Designing an antibody against a sigma-70 region 4 domain protein

The target was an RNA polymerase sigma-70 region 4 domain-containing protein from Streptomyces carminius, and the binder was an antibody Fv.

Target sequence: MPAAYAAFCAPRRDVYTRYVAVRLGCRQLGEELAQAALGDLAMVWSEALQSASPAALAWNLLRSRIAARSSCSRGKGLHRVLPADQADALTLRYRVGVPLGQAADLLGISDREMAALVRTALRGLTDPACIS

Starting design: VH: EVKLHQSGAELVNPGASVKISCKAPGYNSIIYLMEWVKQRPGHGLEWIGEISPESGFTNYNEKFKDKATFTADTSSNTAYMQLSSLTSDDSAVYYCAKSNVIYWGQGTTVTVSS VL: DIELTQSPSSMYASLGERVTITCKASQDIDLLLNWFQQKPGKSPKTLIYHADDLADGVPSRFSGSGSGQDYSLIISSLEFEDMGIYYCLQFFLEPWTFGGGTKLELK

Modelled complex:
Amino acid sequence: MPAAYAAFCAPRRDVYTRYVAVRLGCRQLGEELAQAALGDLAMVWSEALQSASPAALAWNLLRSRIAARSSCSRGKGLHRVLPADQADALTLRYRVGVPLGQAADLLGISDREMAALVRTALRGLTDPACIS
Amino acid sequence: EVKLHQSGAELVNPGASVKISCKAPGYNSIIYLMEWVKQRPGHGLEWIGEISPESGFTNYNEKFKDKATFTADTSSNTAYMQLSSLTSDDSAVYYCAKSNVIYWGQGTTVTVSS
Amino acid sequence: DIELTQSPSSMYASLGERVTITCKASQDIDLLLNWFQQKPGKSPKTLIYHADDLADGVPSRFSGSGSGQDYSLIISSLEFEDMGIYYCLQFFLEPWTFGGGTKLELK
């Protein structure tokens, strides 16, 4: 595998694993789906490097692996009550517990975009009209 | 209202360690981070770091990475901070707090003797 | 680290006065700022979160405003119980940092 691909994956494997584990309640699935998503990235690495954001592309591959494995789970927890990008932001920041800057890097968005997602998501949880 | 209950005041010798607990009984929230804050008279407030009890992930302020160690016990809803190699500079009030909707503990006074 | 500069560091005000306390960040923090009050010998109490959201149980005379680097806490009509020290806190980027505090005393 190219050195650039290995350097991209190394800091992400653990956090992807933890994200899936907290979202699906199973560390085994976390390890399995994180590995699968990074494997998918390997198959399209050249395309990812030419994309606007390889991090965003990789994150979408992870979302696809979760969706394929857990068709009923989209109605659970934060992902039931929030748009997917907002639910991901809160899950990374508050359930996994990664710093805002690292979470932004994982999603392939700016720190400012991440802050807006977090603020909007938290406001959505405290507004009963948005939940009902 | 969420109430965070911290362990009691500590009087300790230089070089010792102390472990402060923070319990949130009857509390369950979508926000799972526990923050730790130091306050010294006349020196303001300093963020020590945070722990996700669910994931075990920890973030430390670089100033405190060799001083503080966070752990948590999700079955008892209790987070812990251990302070090691205590010096007079560690004499302070230590607070736990929940993330961005901040619920503060009552504080734990640590006094490092002579 | 993001520096928060509070102004003033202390002030006197009369009951019923409108009080404004400011917090300036060294870079954009995109509304990820809280305000809290601490009375002598007590733990902090959060008043405002996300720059302008009033915390539960906090009187409506408190409000927050601002964006980017510049934020304000406003007390529309000062009450005796509002004496204490007020702090801002940013949680945009680690490490989290606090303002130096504003001591509010009654005339």

The site was largely helical. The heavy chain lay over target R93, Y94, R95 and the adjoining loop, while the light chain faced a helix bearing A115, R119, L122 and R123. Numbering runs sequentially along each chain, without an antibody scheme. All structures and binding effects here were computed, and none was measured. Each mutant was compared with the parent, the best design up to that point.

Light-chain F91L was predicted to destabilize the complex greatly. The phenylalanine had only grazed target Y94, yet the mutant had no reliable pose. That contact hardly explains the result; the ring may have supported the antibody's own loops.

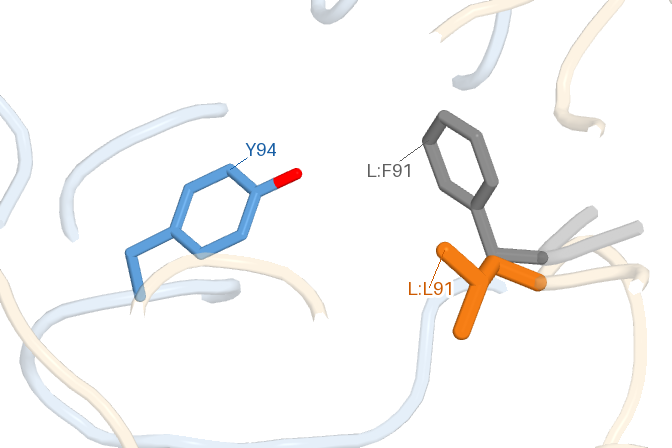
Light-chain F91L beside target Y94, with the old side chain gray, the new one orange and target residues blue. These views use one predicted model apiece and draw its polar contacts as dashes; only those that persist from model to model count as bonds in the text.

Heavy-chain Y32N with light-chain E94L was predicted to stabilize the complex. The asparagine gave up the tyrosine's packing on target R95 and only brushed Y94. The leucine kept contact with target P99 but lost the glutamate's salt bridge to R93 and hydrogen bond to the L100 backbone. A nonpolar group may suit the proline, though neither mutation was tested alone. This mutant became the parent.

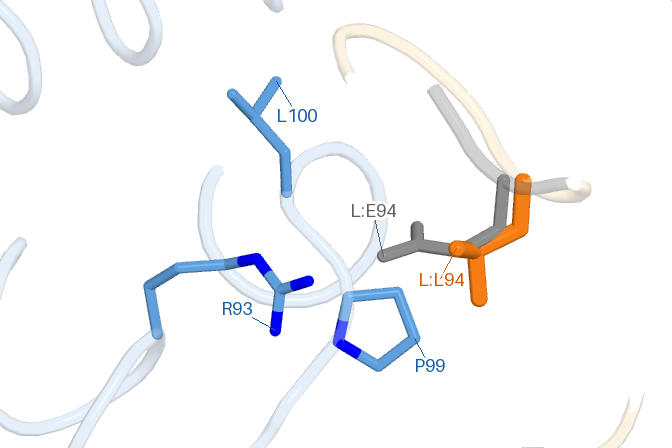
Light-chain E94L with target R93, P99 and L100.

Heavy-chain L33Q was predicted to destabilize the complex. Glutamine still packed on target Y94 and added hydrogen bonds to the R93 and Y94 backbone, but heavy-chain S52 lost its bond to the target R95 backbone. The new bonds perhaps failed to repay the cost of burying an amide.

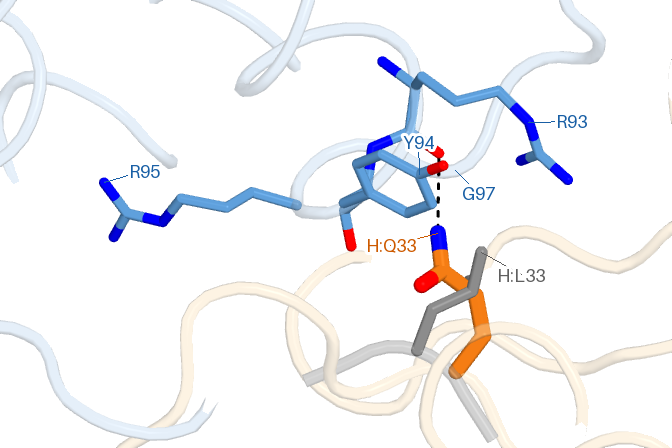
Heavy-chain L33Q with target R93, Y94, R95 and G97.

Strong destabilization was predicted for heavy-chain L33Y with light-chain H50I. Tyrosine packed on target Y94 as leucine had. Isoleucine retained target R119 and L122 and added packing and a backbone hydrogen bond with R123, while heavy-chain S55 lost its bond to target R18. These contacts do not account for so large a setback.

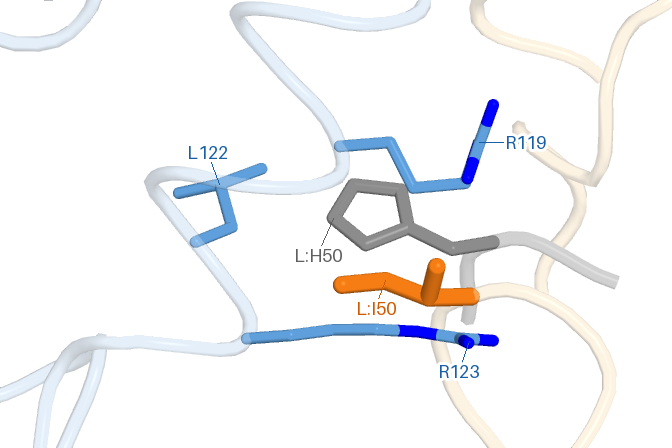
Light-chain H50I with target R119, L122 and R123.

Heavy-chain I31L and S52N with light-chain F92P were predicted to destabilize the complex severely. In the parent, the isoleucine packed on target Y94, the serine bonded to the R95 backbone, and the phenylalanine lay against L100, D111 and A115. The mutant could not be placed with confidence, and the cause could not be assigned.

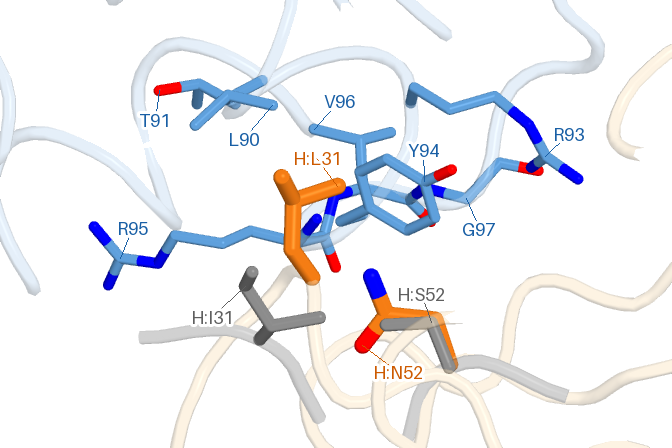
Heavy-chain I31L and S52N laid onto the parent's pose, near target R93, Y94, R95 and V96.

For heavy-chain S52T with F57Y, the prediction was a less stable complex. Threonine packed on target R95, V96 and G97 but lacked the serine's hydrogen bond. Tyrosine kept the ring's contacts with target R18 and G97 and added V98. Extra packing may have been a poor trade for that bond.

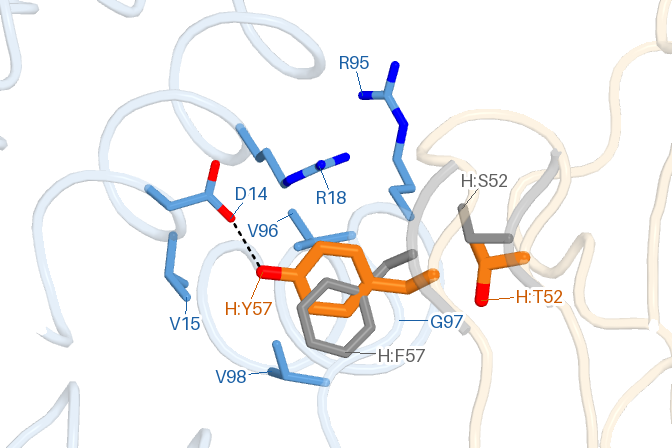
Heavy-chain S52T and F57Y with target R18 and R95 through V98.

Light-chain D30Y was predicted to stabilize the complex. Aspartate had packed on target A115, whereas tyrosine reached both A115 and R112. An aromatic ring can cover an alanine and lie along an arginine, which plausibly outweighed the lost salt bridge from light-chain D28 to target R112 and the lost contacts of heavy-chain N100 with target Y94. The mutation was carried forward.

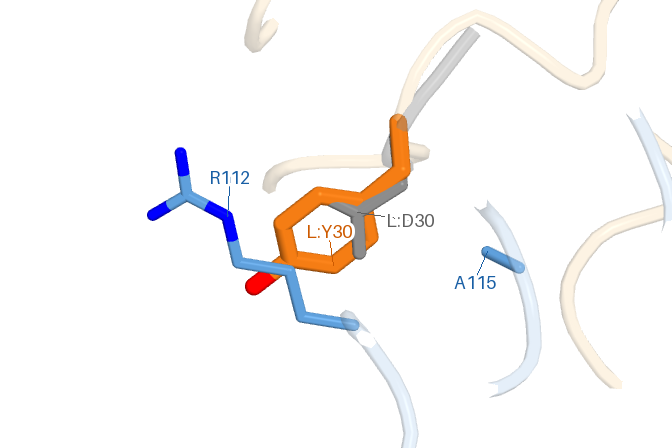
Light-chain D30Y with target R112 and A115.

Together, heavy-chain I30L, F57N and I102L were predicted to stabilize the complex. Position 30 kept target L78 and exchanged L125 for G77. Position 57 replaced packing on target R18 and V96 with a hydrogen bond to R18, a natural partner for an amide oxygen. Position 102, previously without steady contact, packed on target P128. Any of these could have helped, and all three entered the parent.

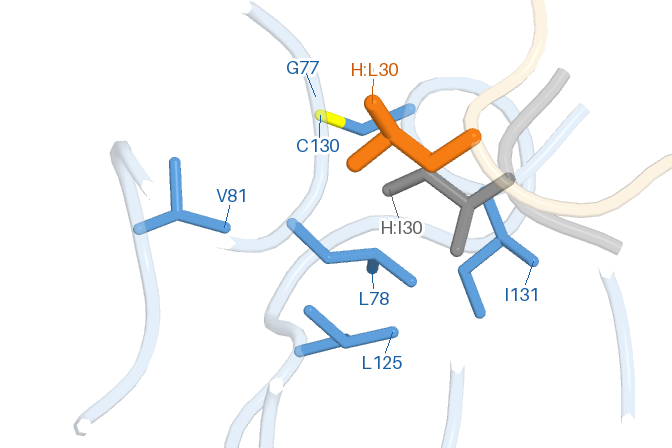
Heavy-chain I30L with target G77, L78 and L125.

Heavy-chain S29G and I31R with light-chain D52S were predicted to destabilize the complex. Glycine lost the serine's hydrogen bond to the target I131 backbone. Arginine abandoned the isoleucine's packing on target Y94 and I131 and put positive charge near R95. The light-chain serine lost the salt bridge to target R119. Both charge changes seemed ill suited to an arginine-rich surface.

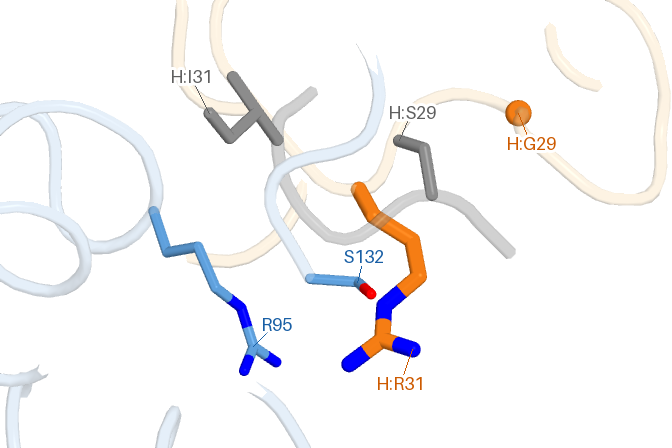
Heavy-chain I31R and S29G near target R95 and S132, with the parent laid onto the mutant's pose.

Light-chain L32Y was predicted to destabilize the complex sharply. Leucine had packed on target A115 and R119. The antibody now adopted a different pose, with the tyrosine against target G77 and R95 and bonded to the L78 backbone. The ring was probably too large for the original space.

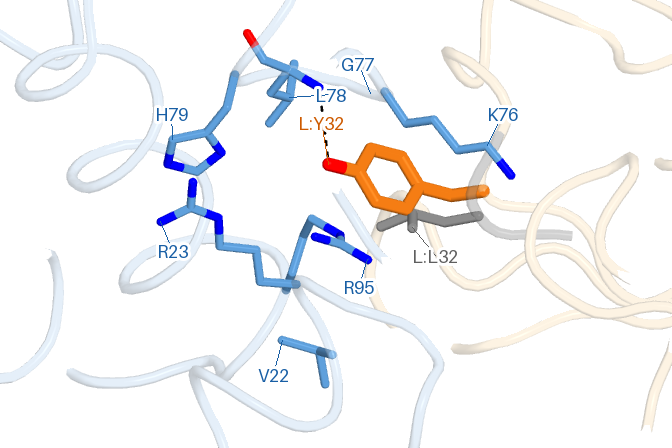
Light-chain L32Y near target G77, L78 and R95, with the parent laid onto the mutant's pose.

The combination of heavy-chain S29W, S55P and K98G was predicted to destabilize the complex. Tryptophan lost the bond to the target I131 backbone. Proline, which has no hydroxyl, lost the bond to the target V96 backbone and made only glancing contacts. Position 98 had no steady contact before or after. The missing hydrogen bonds were a plausible cause.

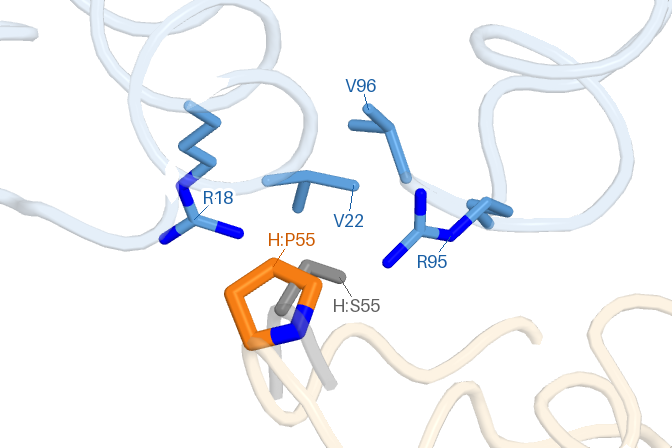
Heavy-chain S55P with target R18, V22, R95 and V96.

Heavy-chain S52Y and S55N with light-chain F92P were predicted to destabilize the complex greatly. They replaced the serines bonded to the backbone of target R95 and V96, and the ring covering L100, D111 and A115. No dependable pose emerged, as with the earlier F92P mutant, but both also changed heavy-chain S52, so the proline could not be singled out.

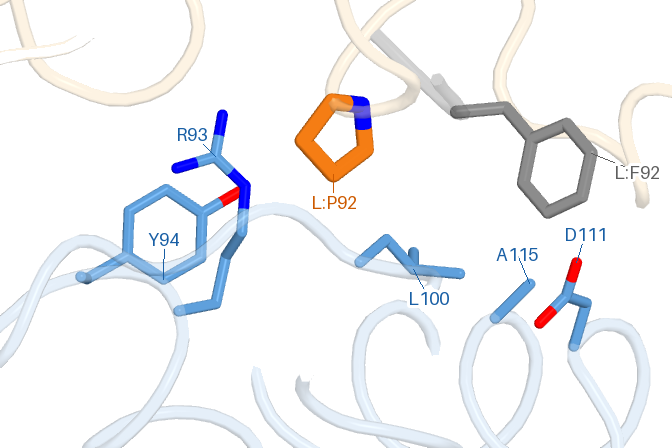
Light-chain F92P with target L100, D111 and A115.

On its own, heavy-chain S52V was predicted to destabilize the complex. Valine packed on target Y94 and R95 but could not hydrogen-bond to the R95 backbone, and heavy-chain L33 lost its backbone bond with target Y94. Since the threonine mutant had also fared worse, small size probably mattered along with the hydroxyl.

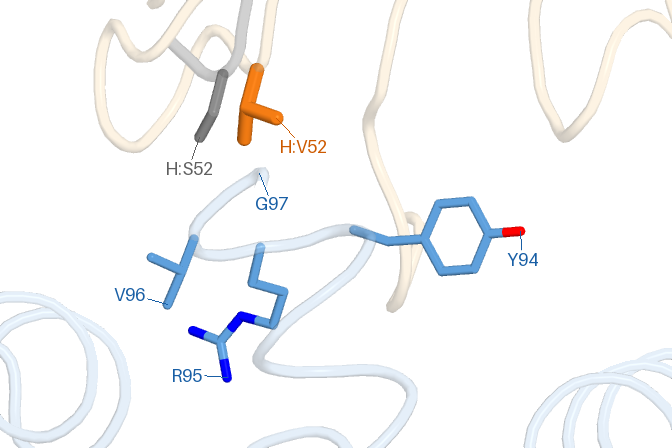
Heavy-chain S52V with target Y94 through G97.

Heavy-chain S29H and L30Q with light-chain L32R were predicted to destabilize the complex heavily. The pose shifted, and the heavy-chain positions lost their hold on target I131, G77 and L78. The arginine left target A115 and R119 and merely brushed L100. Its length and charge may have fitted poorly beside R119, though the other mutations could have contributed.

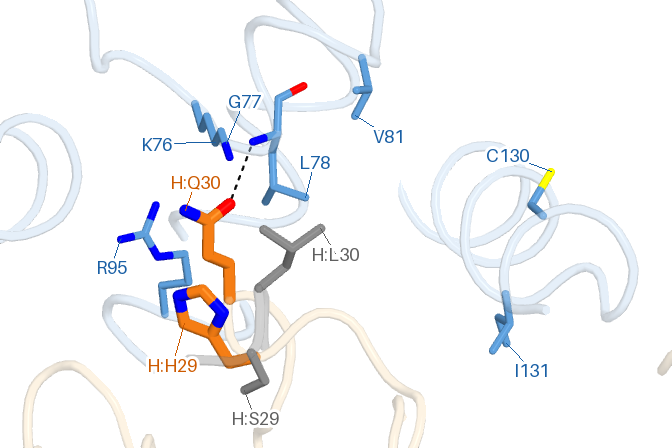
Heavy-chain L30Q and S29H with target G77, L78 and I131.

A large destabilization was predicted for heavy-chain Y103R with light-chain L32Y. Position 103 lost a faint contact with target P128. The pose shifted, and the light-chain tyrosine again left target A115 and R119 for G77, L78 and R95. Because L32Y alone had behaved similarly, it was the likelier cause.

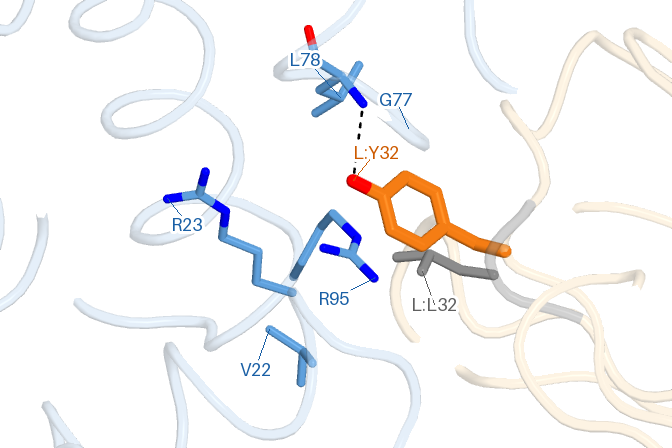
Light-chain L32Y near target G77, L78 and R95, with the parent laid onto the shifted pose.

The best design carried heavy-chain I30L, Y32N, F57N and I102L and light-chain D30Y and E94L. Its complex was predicted to be far more stable than the starting one, with a confidently modelled interface.

Final design: VH: EVKLHQSGAELVNPGASVKISCKAPGYNSLINLMEWVKQRPGHGLEWIGEISPESGNTNYNEKFKDKATFTADTSSNTAYMQLSSLTSDDSAVYYCAKSNVLYWGQGTTVTVSS VL: DIELTQSPSSMYASLGERVTITCKASQDIYLLLNWFQQKPGKSPKTLIYHADDLADGVPSRFSGSGSGQDYSLIISSLEFEDMGIYYCLQFFLLPWTFGGGTKLELK

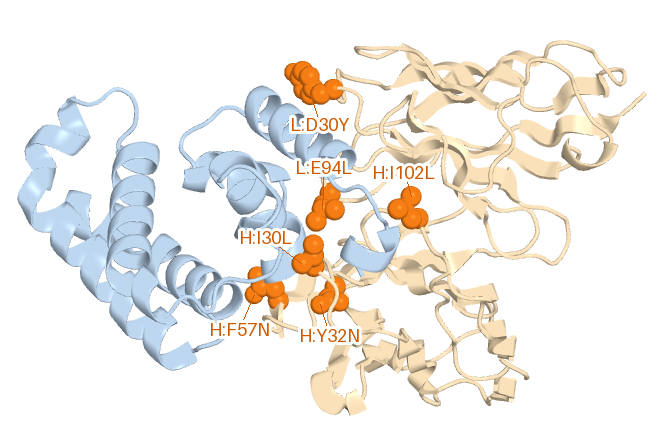
The final complex, with the target pale blue, the binder pale orange and side chains that differ from the start as orange spheres.

Against the target stretch from R93 to V96, the predictions favored serines at heavy-chain 52 and 55 for backbone hydrogen bonds, and aliphatic side chains at heavy-chain 31 and 33 to pack on Y94. Against the target helix around A115, they favored tyrosine at light-chain 30, a compact leucine at 32 and retention of the phenylalanines at 91 and 92. Leucines at heavy-chain 30 and 102 and light-chain 94, and asparagines at heavy-chain 32 and 57, were favored only in combination.

The best model also paired target R93, R95, R119 and R123 with acidic residues, heavy-chain E50 and E54 and light-chain D52 and D53, although not every starting salt bridge was needed. The predictions argued against larger side chains at heavy-chain 52 or light-chain 32, glutamine at heavy-chain 33 and, less directly, positive charge beside the target's arginines.